The target is a bacterial methylenetetrahydrofolate reductase.

Target sequence: AAGMSYFITQPVYSKEKIKEVYEATKHLDIPLFIGIMPIASYNNSLFLHNEVPGIKMSEDVLNQFKAVKDDKEKTKELSLRLSKELIDTVHEYFNGLYLITPFQRIDYSLELAAYSKAITQNKEAIS

Starting binder sequence: MRILIAFRVRWKAGDRKYRFQFIFEVDDSGRVARIYVKVFDLDTDYITVFAAVEDEDGDSEPEPVPPPDEYDAIAEEVREIIERLREFLRQ

Predicted complex (target, then binder):
């Protein structure tokens, strides 16, 4: 058992949403983990946008995935790039990251965890 | 940065269907500090939870609720996933 209380957000898909969560919670003394789930495909982005309550994608994000929908390698590259941009913002405001693995693609979560760890290690090395 | 990694997989043992939800907690040193495994029996909605607390040496083992024989195979697969994560994060 964890033996520790913590709070996890629904996946976020914009820097603006991360900042909004920060403003709403910065007065609380709680361990908050920001949810990041990489988008696995164009169809996945449509499902998240249309069917999952509380989640909307920007037209720009949807169009980017549409443009690469037939190229699996470029889709993964786009997914990880967008997720890393969100993680950069999470590192600016929070000390907790909740990496949600899409469709059993553990390699996505492992790459993002390594990315986040590298940010932390660089900060410690410079300090 | 404290990191939680969530991973879910479906598993079949005979006629029974299960869903495993793994949550790995990684501390600031890059070590796996805690592991939770929830096992959902999709045919009965029964939930069995495995929990482990990893120490610095990684000696801790999952602590399953009394396992039937199929949970030994599931516990082995969970152990393999843990080892992959530890190896990756040591980089």
């Amino acid at each position: 058992a964890a033996g520790m209380s913590y709070f996890i957000t629904q996946p976020v898909y914009s820097k603006e949403k991360i900042k909004e969560v920060y403003e709403a919670t910065k007065h609380l003394d709680i361990p908050l983990f920001i949810g990041i789930m990489p988008i696995a495909s164009y169809n996945n982005s449509l499902f998240l946008h249309n069917e999952v309550p509380g989640i909307k994608m920007s037209e720009d994000v949807l169009n980017q995935f549409k443009a690469v929908k037939d190229d699996k390698e470029k889709t993964k590259e786009l997914s990880l790039r967008l997720s890393k941009e969100l993680i950069d913002t999470v590192h600016e405001y929070f000390n907790g990251l909740y990496l949600i693995t899409p469709f059993q693609r553990i390699d996505y979560s492992l790459e993002l965890a390594a990315y986040s760890k590298a940010i932390t290690q660089n900060k410690e090395a410079i300090s | 940065m404290r990191i939680l990694i969530a991973f879910r997989v479906r598993w079949k043992a005979g006629d029974r269907k299960y869903r495993f939800q793994f949550i790995f907690e990684v501390d600031d040193s890059g070590r796996v500090a805690r592991i939770y495994v929830k096992v959902f029996d999709l045919d009965t909605d029964y939930i069995t939870v495995f929990a482990a607390v990893e120490d610095e040496d990684g000696d801790s083992e999952p602590e399953p609720v009394p396992p039937p024989d199929e949970y030994d195979a599931i516990a082995e697969e969970v152990r393999e996933i843990i080892e992959r994560l530890r190896e990756f994060l040591r980089q």

All structures and binding effects described here were predicted by computation, and none was measured.

## Round 1

The mutations were R to M at position 2 and L to A at position 4, both in the binder's first strand. R2 had rested against target F33, and L4 against target Y6, F33 and Y98. Our calculations indicated that the pair was neutral toward complex formation. A4 lost Y6, but both positions kept their backbone hydrogen bonds to the target's strand, which probably mattered more than either side chain.

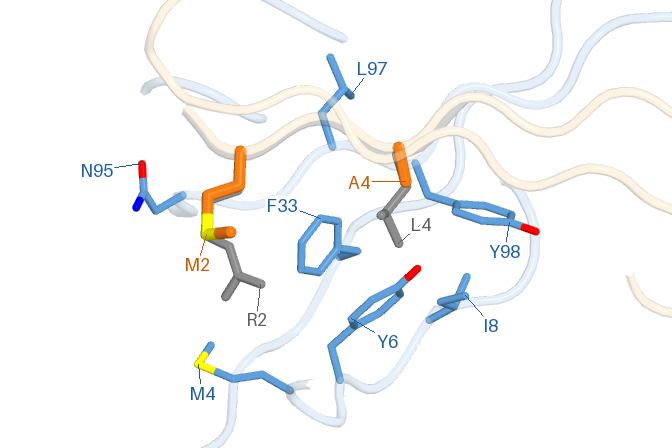
L to A at 4 and R to M at 2 near target Y6, F33 and Y98, with old side chains gray, new ones orange and target residues blue. Dashes in these pictures mark polar contacts in a single prediction; the description keeps to bonds found in a majority of the models.

## Round 2

Next came I to L at position 3 and I to Q at position 5. Both isoleucines had contacted target L99, and I3 also reached L97. Predicted binding came out far weaker than for the template, still the starting design. No reliable pose emerged, so I can only suspect that a polar glutamine suited this greasy surface poorly.

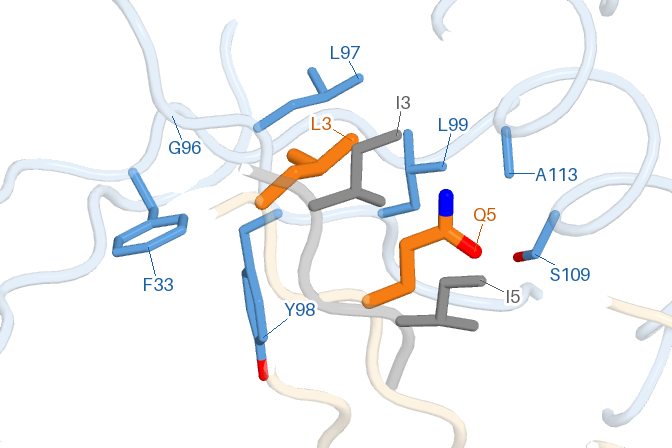
I to L at 3 and I to Q at 5, overlaid on the earlier pose near target L97 and L99.

## Round 3

This round made I to K at position 5, next to target L99, and F to S at position 88, a helix residue lying against target L110. The computed outcome was a loss. K5 only grazed the target, S88 met target I106 instead, and a backbone hydrogen bond to target T101 disappeared. Both mutations removed hydrophobic surface, so either could have been responsible.

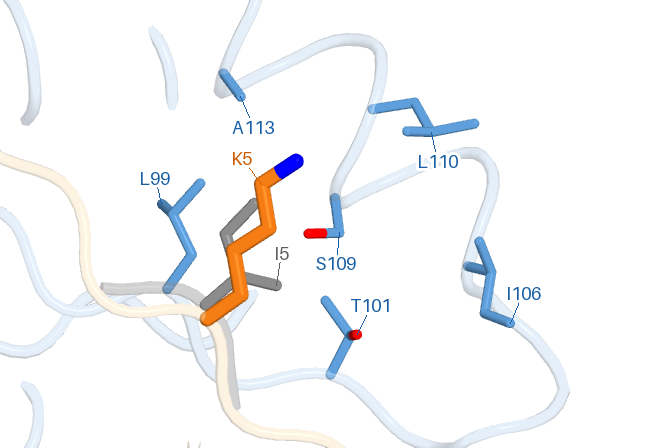
I to K at 5 among target L99, S109, L110 and A113.

## Round 4

The mutations were A to E at position 6 and R to S at position 8. A6 had touched target Y98 and paired through its backbone with L99 and T101, while R8 only brushed target Q104. The variant was predicted to bind more strongly and became the template. E6 added contact with target I100 and a hydrogen bond to the T101 backbone. That was a plausible source of the gain, though S8 could have contributed.

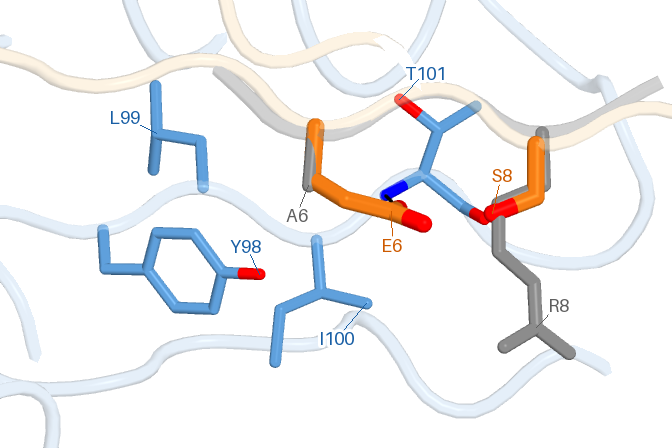
A to E at 6 and R to S at 8, with target Y98, I100 and T101.

## Round 5

Here the strand took L to F at position 4, E to G at position 6 and S to D at position 8. L4 had met target Y6, I8, F33 and Y98, E6 had lain along Y98 and I100, and S8 skimmed Q104. Our calculations indicated that the set disfavored complex formation. F4 lost target I8, and G6 retained only backbone bonds. Glycine also makes strands more flexible, which may have added to the cost.

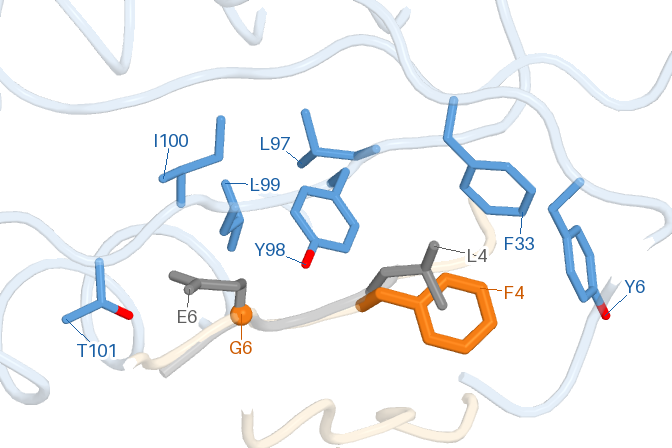
L to F at 4 and E to G at 6 beside target Y6, F33, Y98 and I100.

## Round 6

The changes were L to W at position 4, facing the target's aromatic cluster; F to Y at position 7, against target Q104 and I106; and R to S at position 84, a marginal helix contact. Modelled binding came out about equal to the template's. W4 kept all three aromatic partners, Y7 added target T101, and S84 left the interface. Position 4 apparently had room for a large ring in this background.

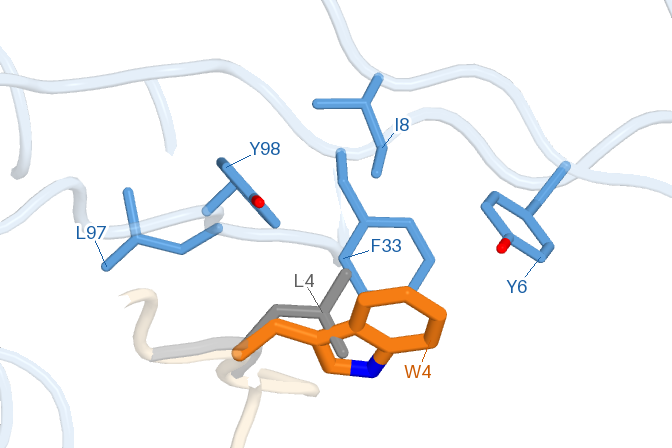
L to W at 4 facing target Y6, F33 and Y98.

## Round 7

This round combined M to A at position 1, R to G at position 2 and E to Q at position 6. M1 had spread over target V90, H91 and N95 to L97, R2 covered F33, and E6 hydrogen-bonded to T101. The predicted result was a loss. A1 reached only N95, G2 gave up F33, and Q6 lacked the glutamate's extra bond. Stripping the N-terminus of so much packing seemed a likely cause.

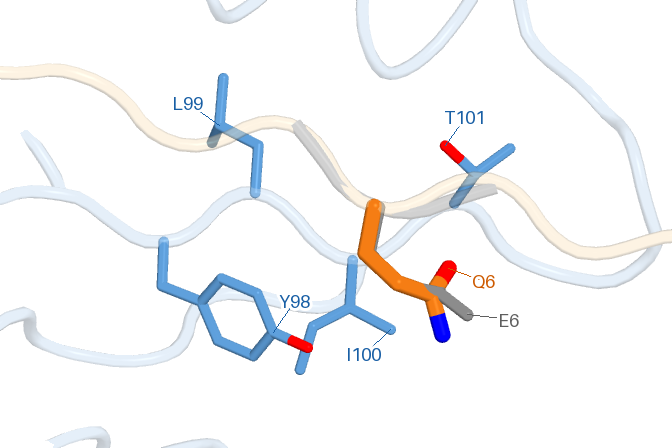
E to Q at 6 alongside target Y98, I100 and T101.

## Round 8

The mutations were I to W at position 3, which had touched target L99, and E to W at position 6, beside target Y98 and I100. In this variant the computed association was weaker than in the template. W3 reached target L97, S116 and K117 and hydrogen-bonded to S116, but left L99. W6 kept the packing without the glutamate's hydrogen bond. The new contacts apparently did not repay those lost.

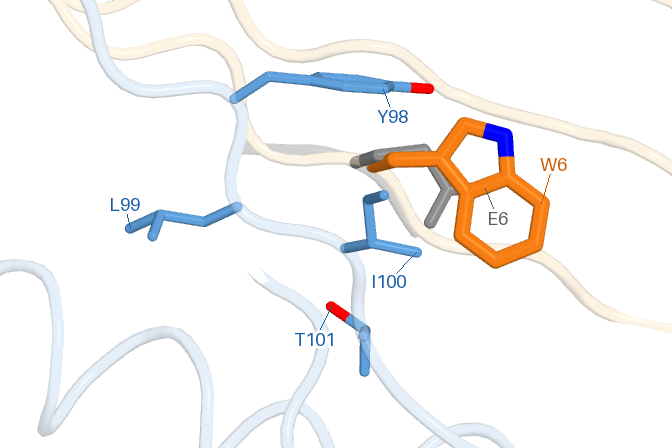
E to W at 6 next to target Y98 and I100.

## Round 9

Next were L to V at position 4, in the aromatic cluster, and L to F at position 85, against target I106. Our calculations found them neutral toward complex formation. V4 dropped target I8 but kept the aromatics, and F85 stayed on I106, so hydrophobic swaps seemed tolerable at both sites.

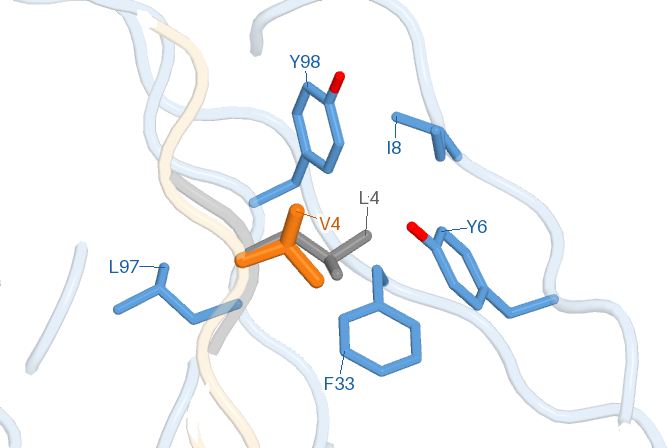
L to V at 4 with target Y6, I8, F33 and Y98.

## Round 10

This round paired L to I at position 4, again at the cluster, with R to Q at position 84, which had skirted target I106, D107 and L110. Predicted binding came out level with the template's. I4 behaved like valine and Q84 made no lasting contact, suggesting again that the arginine contributed little.

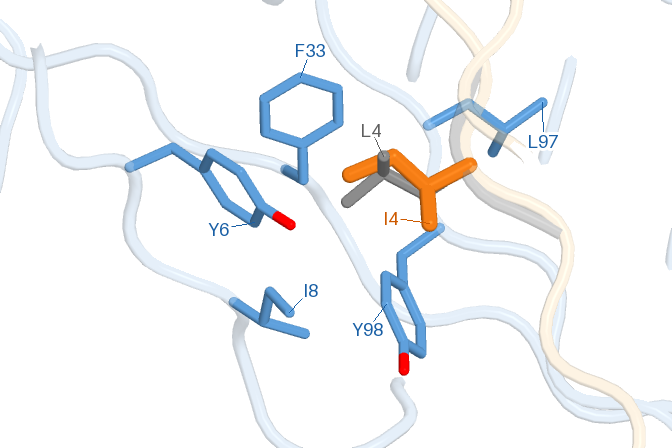
L to I at 4 with target Y6, I8, F33 and Y98.

## Round 11

The mutations were R to K at position 2, on target F33; E to P at position 6, paired with target L99 and T101; and L to F at position 85, on target I106. The computed outcome was a large loss. K2 kept its contacts and F85 moved to target L110, but P6 lost the strand pairing. Proline has no amide hydrogen to donate, making it the most likely cause.

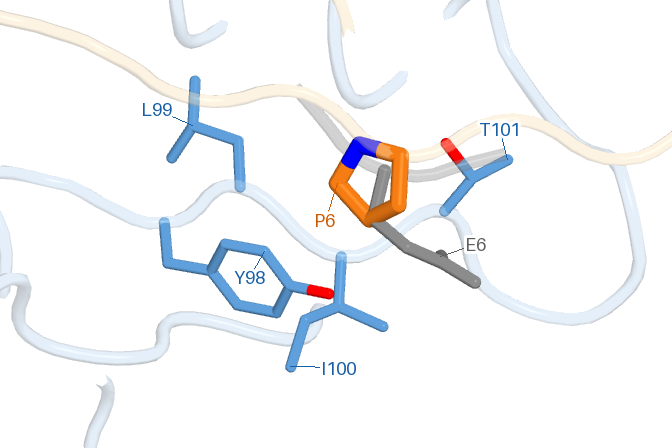
E to P at 6 opposite target Y98, L99, I100 and T101.

## Round 12

Here V to Q at position 9 accompanied L to M at position 85. The old residues had contacted target Q104 and I106, respectively. The variant was predicted to hold the target about as tightly as the template did. M85 retained I106, whereas Q9 made only glancing contact, so the valine's packing was probably dispensable.

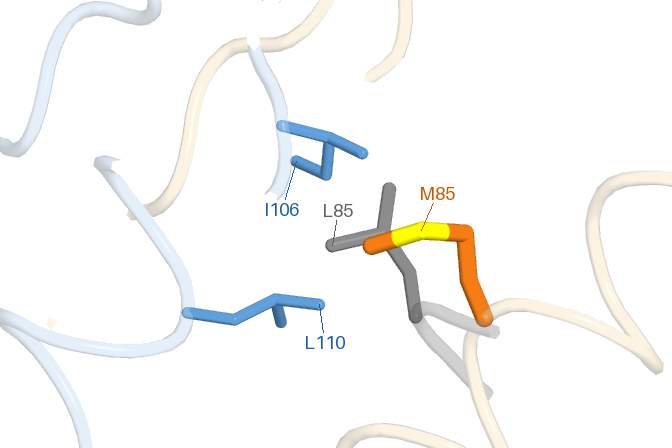
L to M at 85 near target I106 and L110.

## Round 13

The changes were L to I at position 4, in the cluster; E to D at position 6, along target Y98 and I100; and Q to M at position 91, which had grazed target K117. Our calculations indicated no real effect on complex formation. I4 kept the aromatics and M91 made no stable contact. D6 lost I100 but hydrogen-bonded to Y98, suggesting that a shorter acid could also serve.

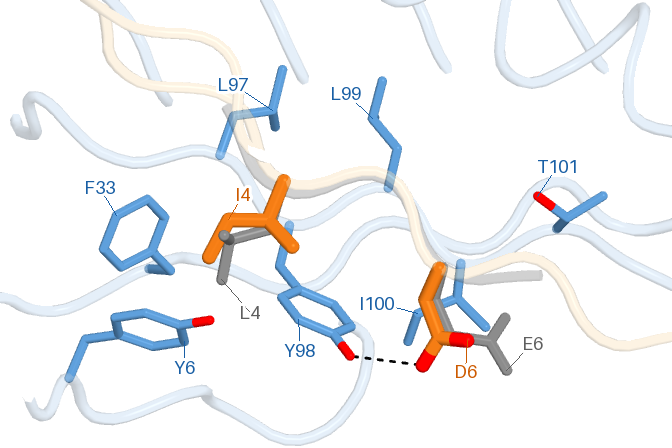
L to I at 4 and E to D at 6 beside target Y6, F33, Y98 and I100.

## Round 14

This round made L to I at position 4, R to D at position 10 and E to T at position 61. L4 had faced the cluster, R10 brushed target Q104, and E61 had no steady partner. Modelled binding came out stronger, and the variant became the template. D10 hydrogen-bonded to Q104, whose amide suits a carboxylate, and binder E6 switched its side-chain bond to target Y98. Since I4 had appeared in two neutral variants, D10 was the likelier contributor, although T61 could have acted indirectly.

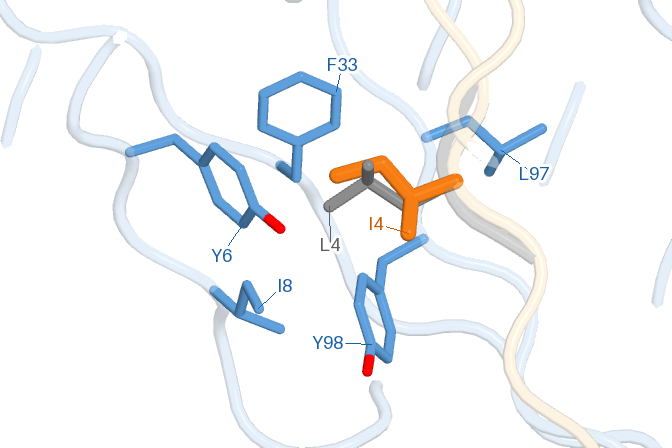
L to I at 4 against target Y6, F33 and Y98.

## Round 15

The mutations were R to M at position 2, I to W at position 4 and I to F at position 5. R2 and I4 had shared target F33, while I5 lay loosely near target L99 and A113. The predicted outcome was a large loss. M2 kept F33, W4 added target I8 and F5 pressed against L99, but binder D10 lost its bond to target Q104. M2 and W4 had each been tolerated earlier, so F5, or the combined bulk, may have displaced the strand.

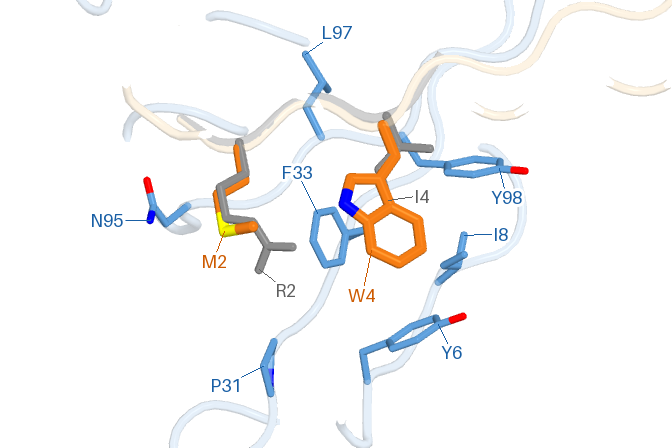
I to W at 4 and R to M at 2 around target Y6, I8, F33 and Y98.

## Round 16

Next came R to L at position 2, I to L at position 23 and G to K at position 30. R2 had covered target F33, while I23 and G30 only skimmed target Y98 and K117. The variant's predicted hold on the target was weaker than the template's. L2 and L23 kept similar contacts and K30 made none that lasted. Hydrogen bonds to target Y6, Y98 and Q104 vanished, though the local contacts did not explain why.

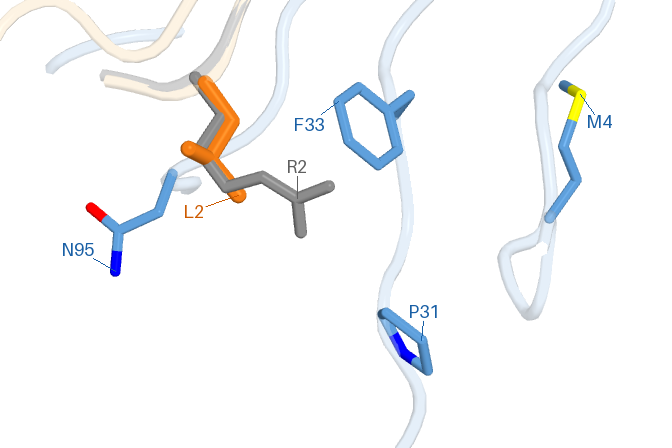
R to L at 2 near target M4, P31, F33 and N95.

## Round 17

This round joined R to L at position 2 with I to W at position 4, the two residues flanking target F33. Our calculations indicated that they disfavored complex formation. L2 kept F33 and W4 gained target I8, yet the bonds from binder D10 to target Q104 and binder E25 to target Y6 were lost. Extra packing may have come at the expense of polar contacts.

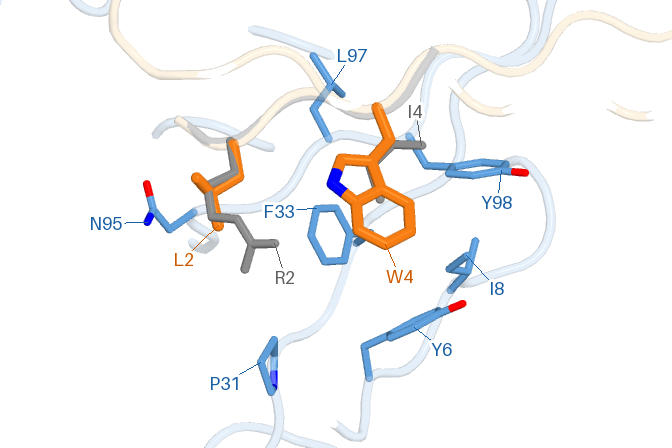
I to W at 4 and R to L at 2 around target Y6, I8, F33 and Y98.

## Round 18

The mutations were I to Y at position 4, in the cluster, and D to N at position 10, which had hydrogen-bonded to target Q104. Computed binding came out weaker than for the template. Y4 met the same aromatics, but N10 only grazed Q104. That fitted a preference for the carboxylate, without clearing the tyrosine.

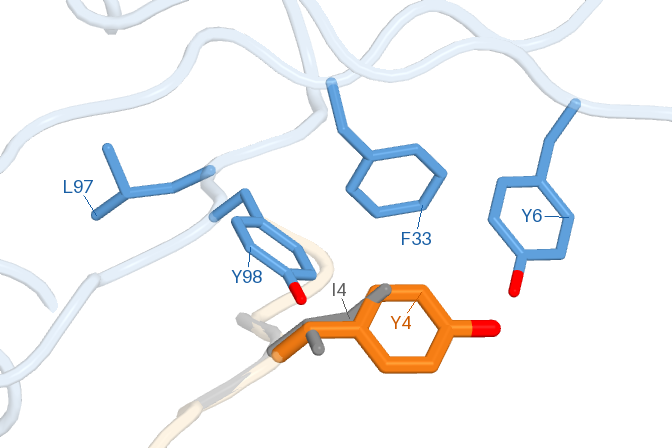
I to Y at 4 facing target Y6, F33 and Y98.

## Round 19

The changes were R to Y at position 2, on target F33; S to P at position 60, in a loop with no steady target contact; and L to V at position 85, on target I106. The predicted outcome was a gain, and all three were kept. Y2 reached target M4 as well as F33, V85 only brushed target L110, and P60 stayed off the target. The ring's broader packing was a plausible reason, though proline might also have stiffened the loop.

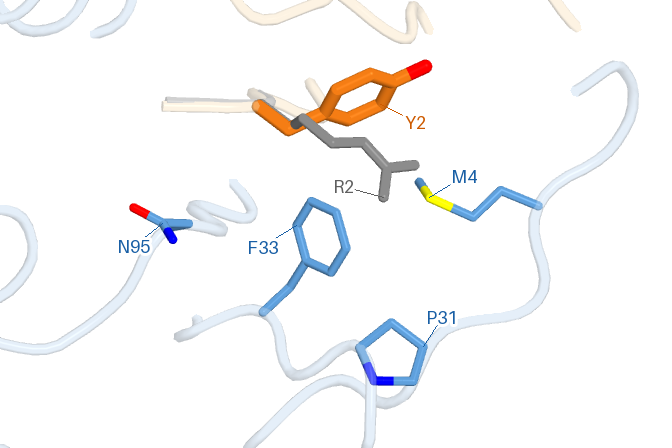
R to Y at 2 beside target M4 and F33.

## What the target wants

The best design came from round 19 and carried the mutations of rounds 4, 14 and 19. It was predicted to bind far better than the starting design, with a confidently modelled interface.

Final binder sequence: MYIIIEFSVDWKAGDRKYRFQFIFEVDDSGRVARIYVKVFDLDTDYITVFAAVEDEDGDPTPEPVPPPDEYDAIAEEVREIIERVREFLRQ

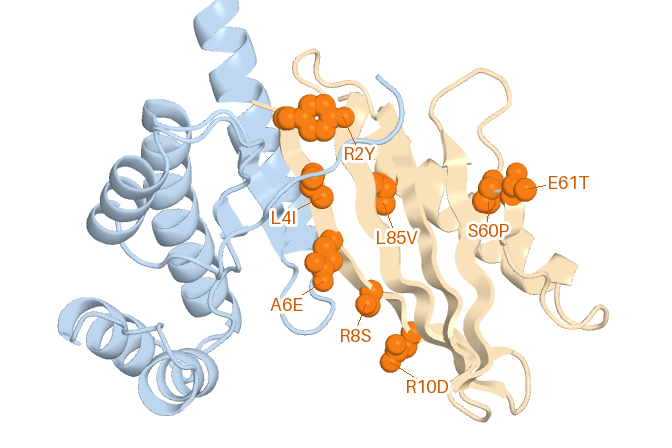
The final complex, with the target pale blue, the binder pale orange and side chains that differ from the start as orange spheres.

The predictions favored a binder whose first strand paired, through positions 2, 4 and 6, with the backbone of target N95, L97, L99 and T101. Around that pairing they favored hydrophobic side chains: M1 over target V90 and H91, Y2 on M4 and F33, isoleucines at 3 and 5 toward L97, L99 and A113, an aromatic at 7 on I106, and F88 on L110. Position 4 was permissive, though a medium aliphatic residue was the safest partner for the target's aromatic cluster. Acids were favored at position 6, near target Y98, and position 10, near target Q104.

The features to avoid, all inferred from combined mutations, were proline or glycine within the pairing strand, a trimmed N-terminus, polar or bulky replacements at position 5, and tryptophans at positions 3 and 6.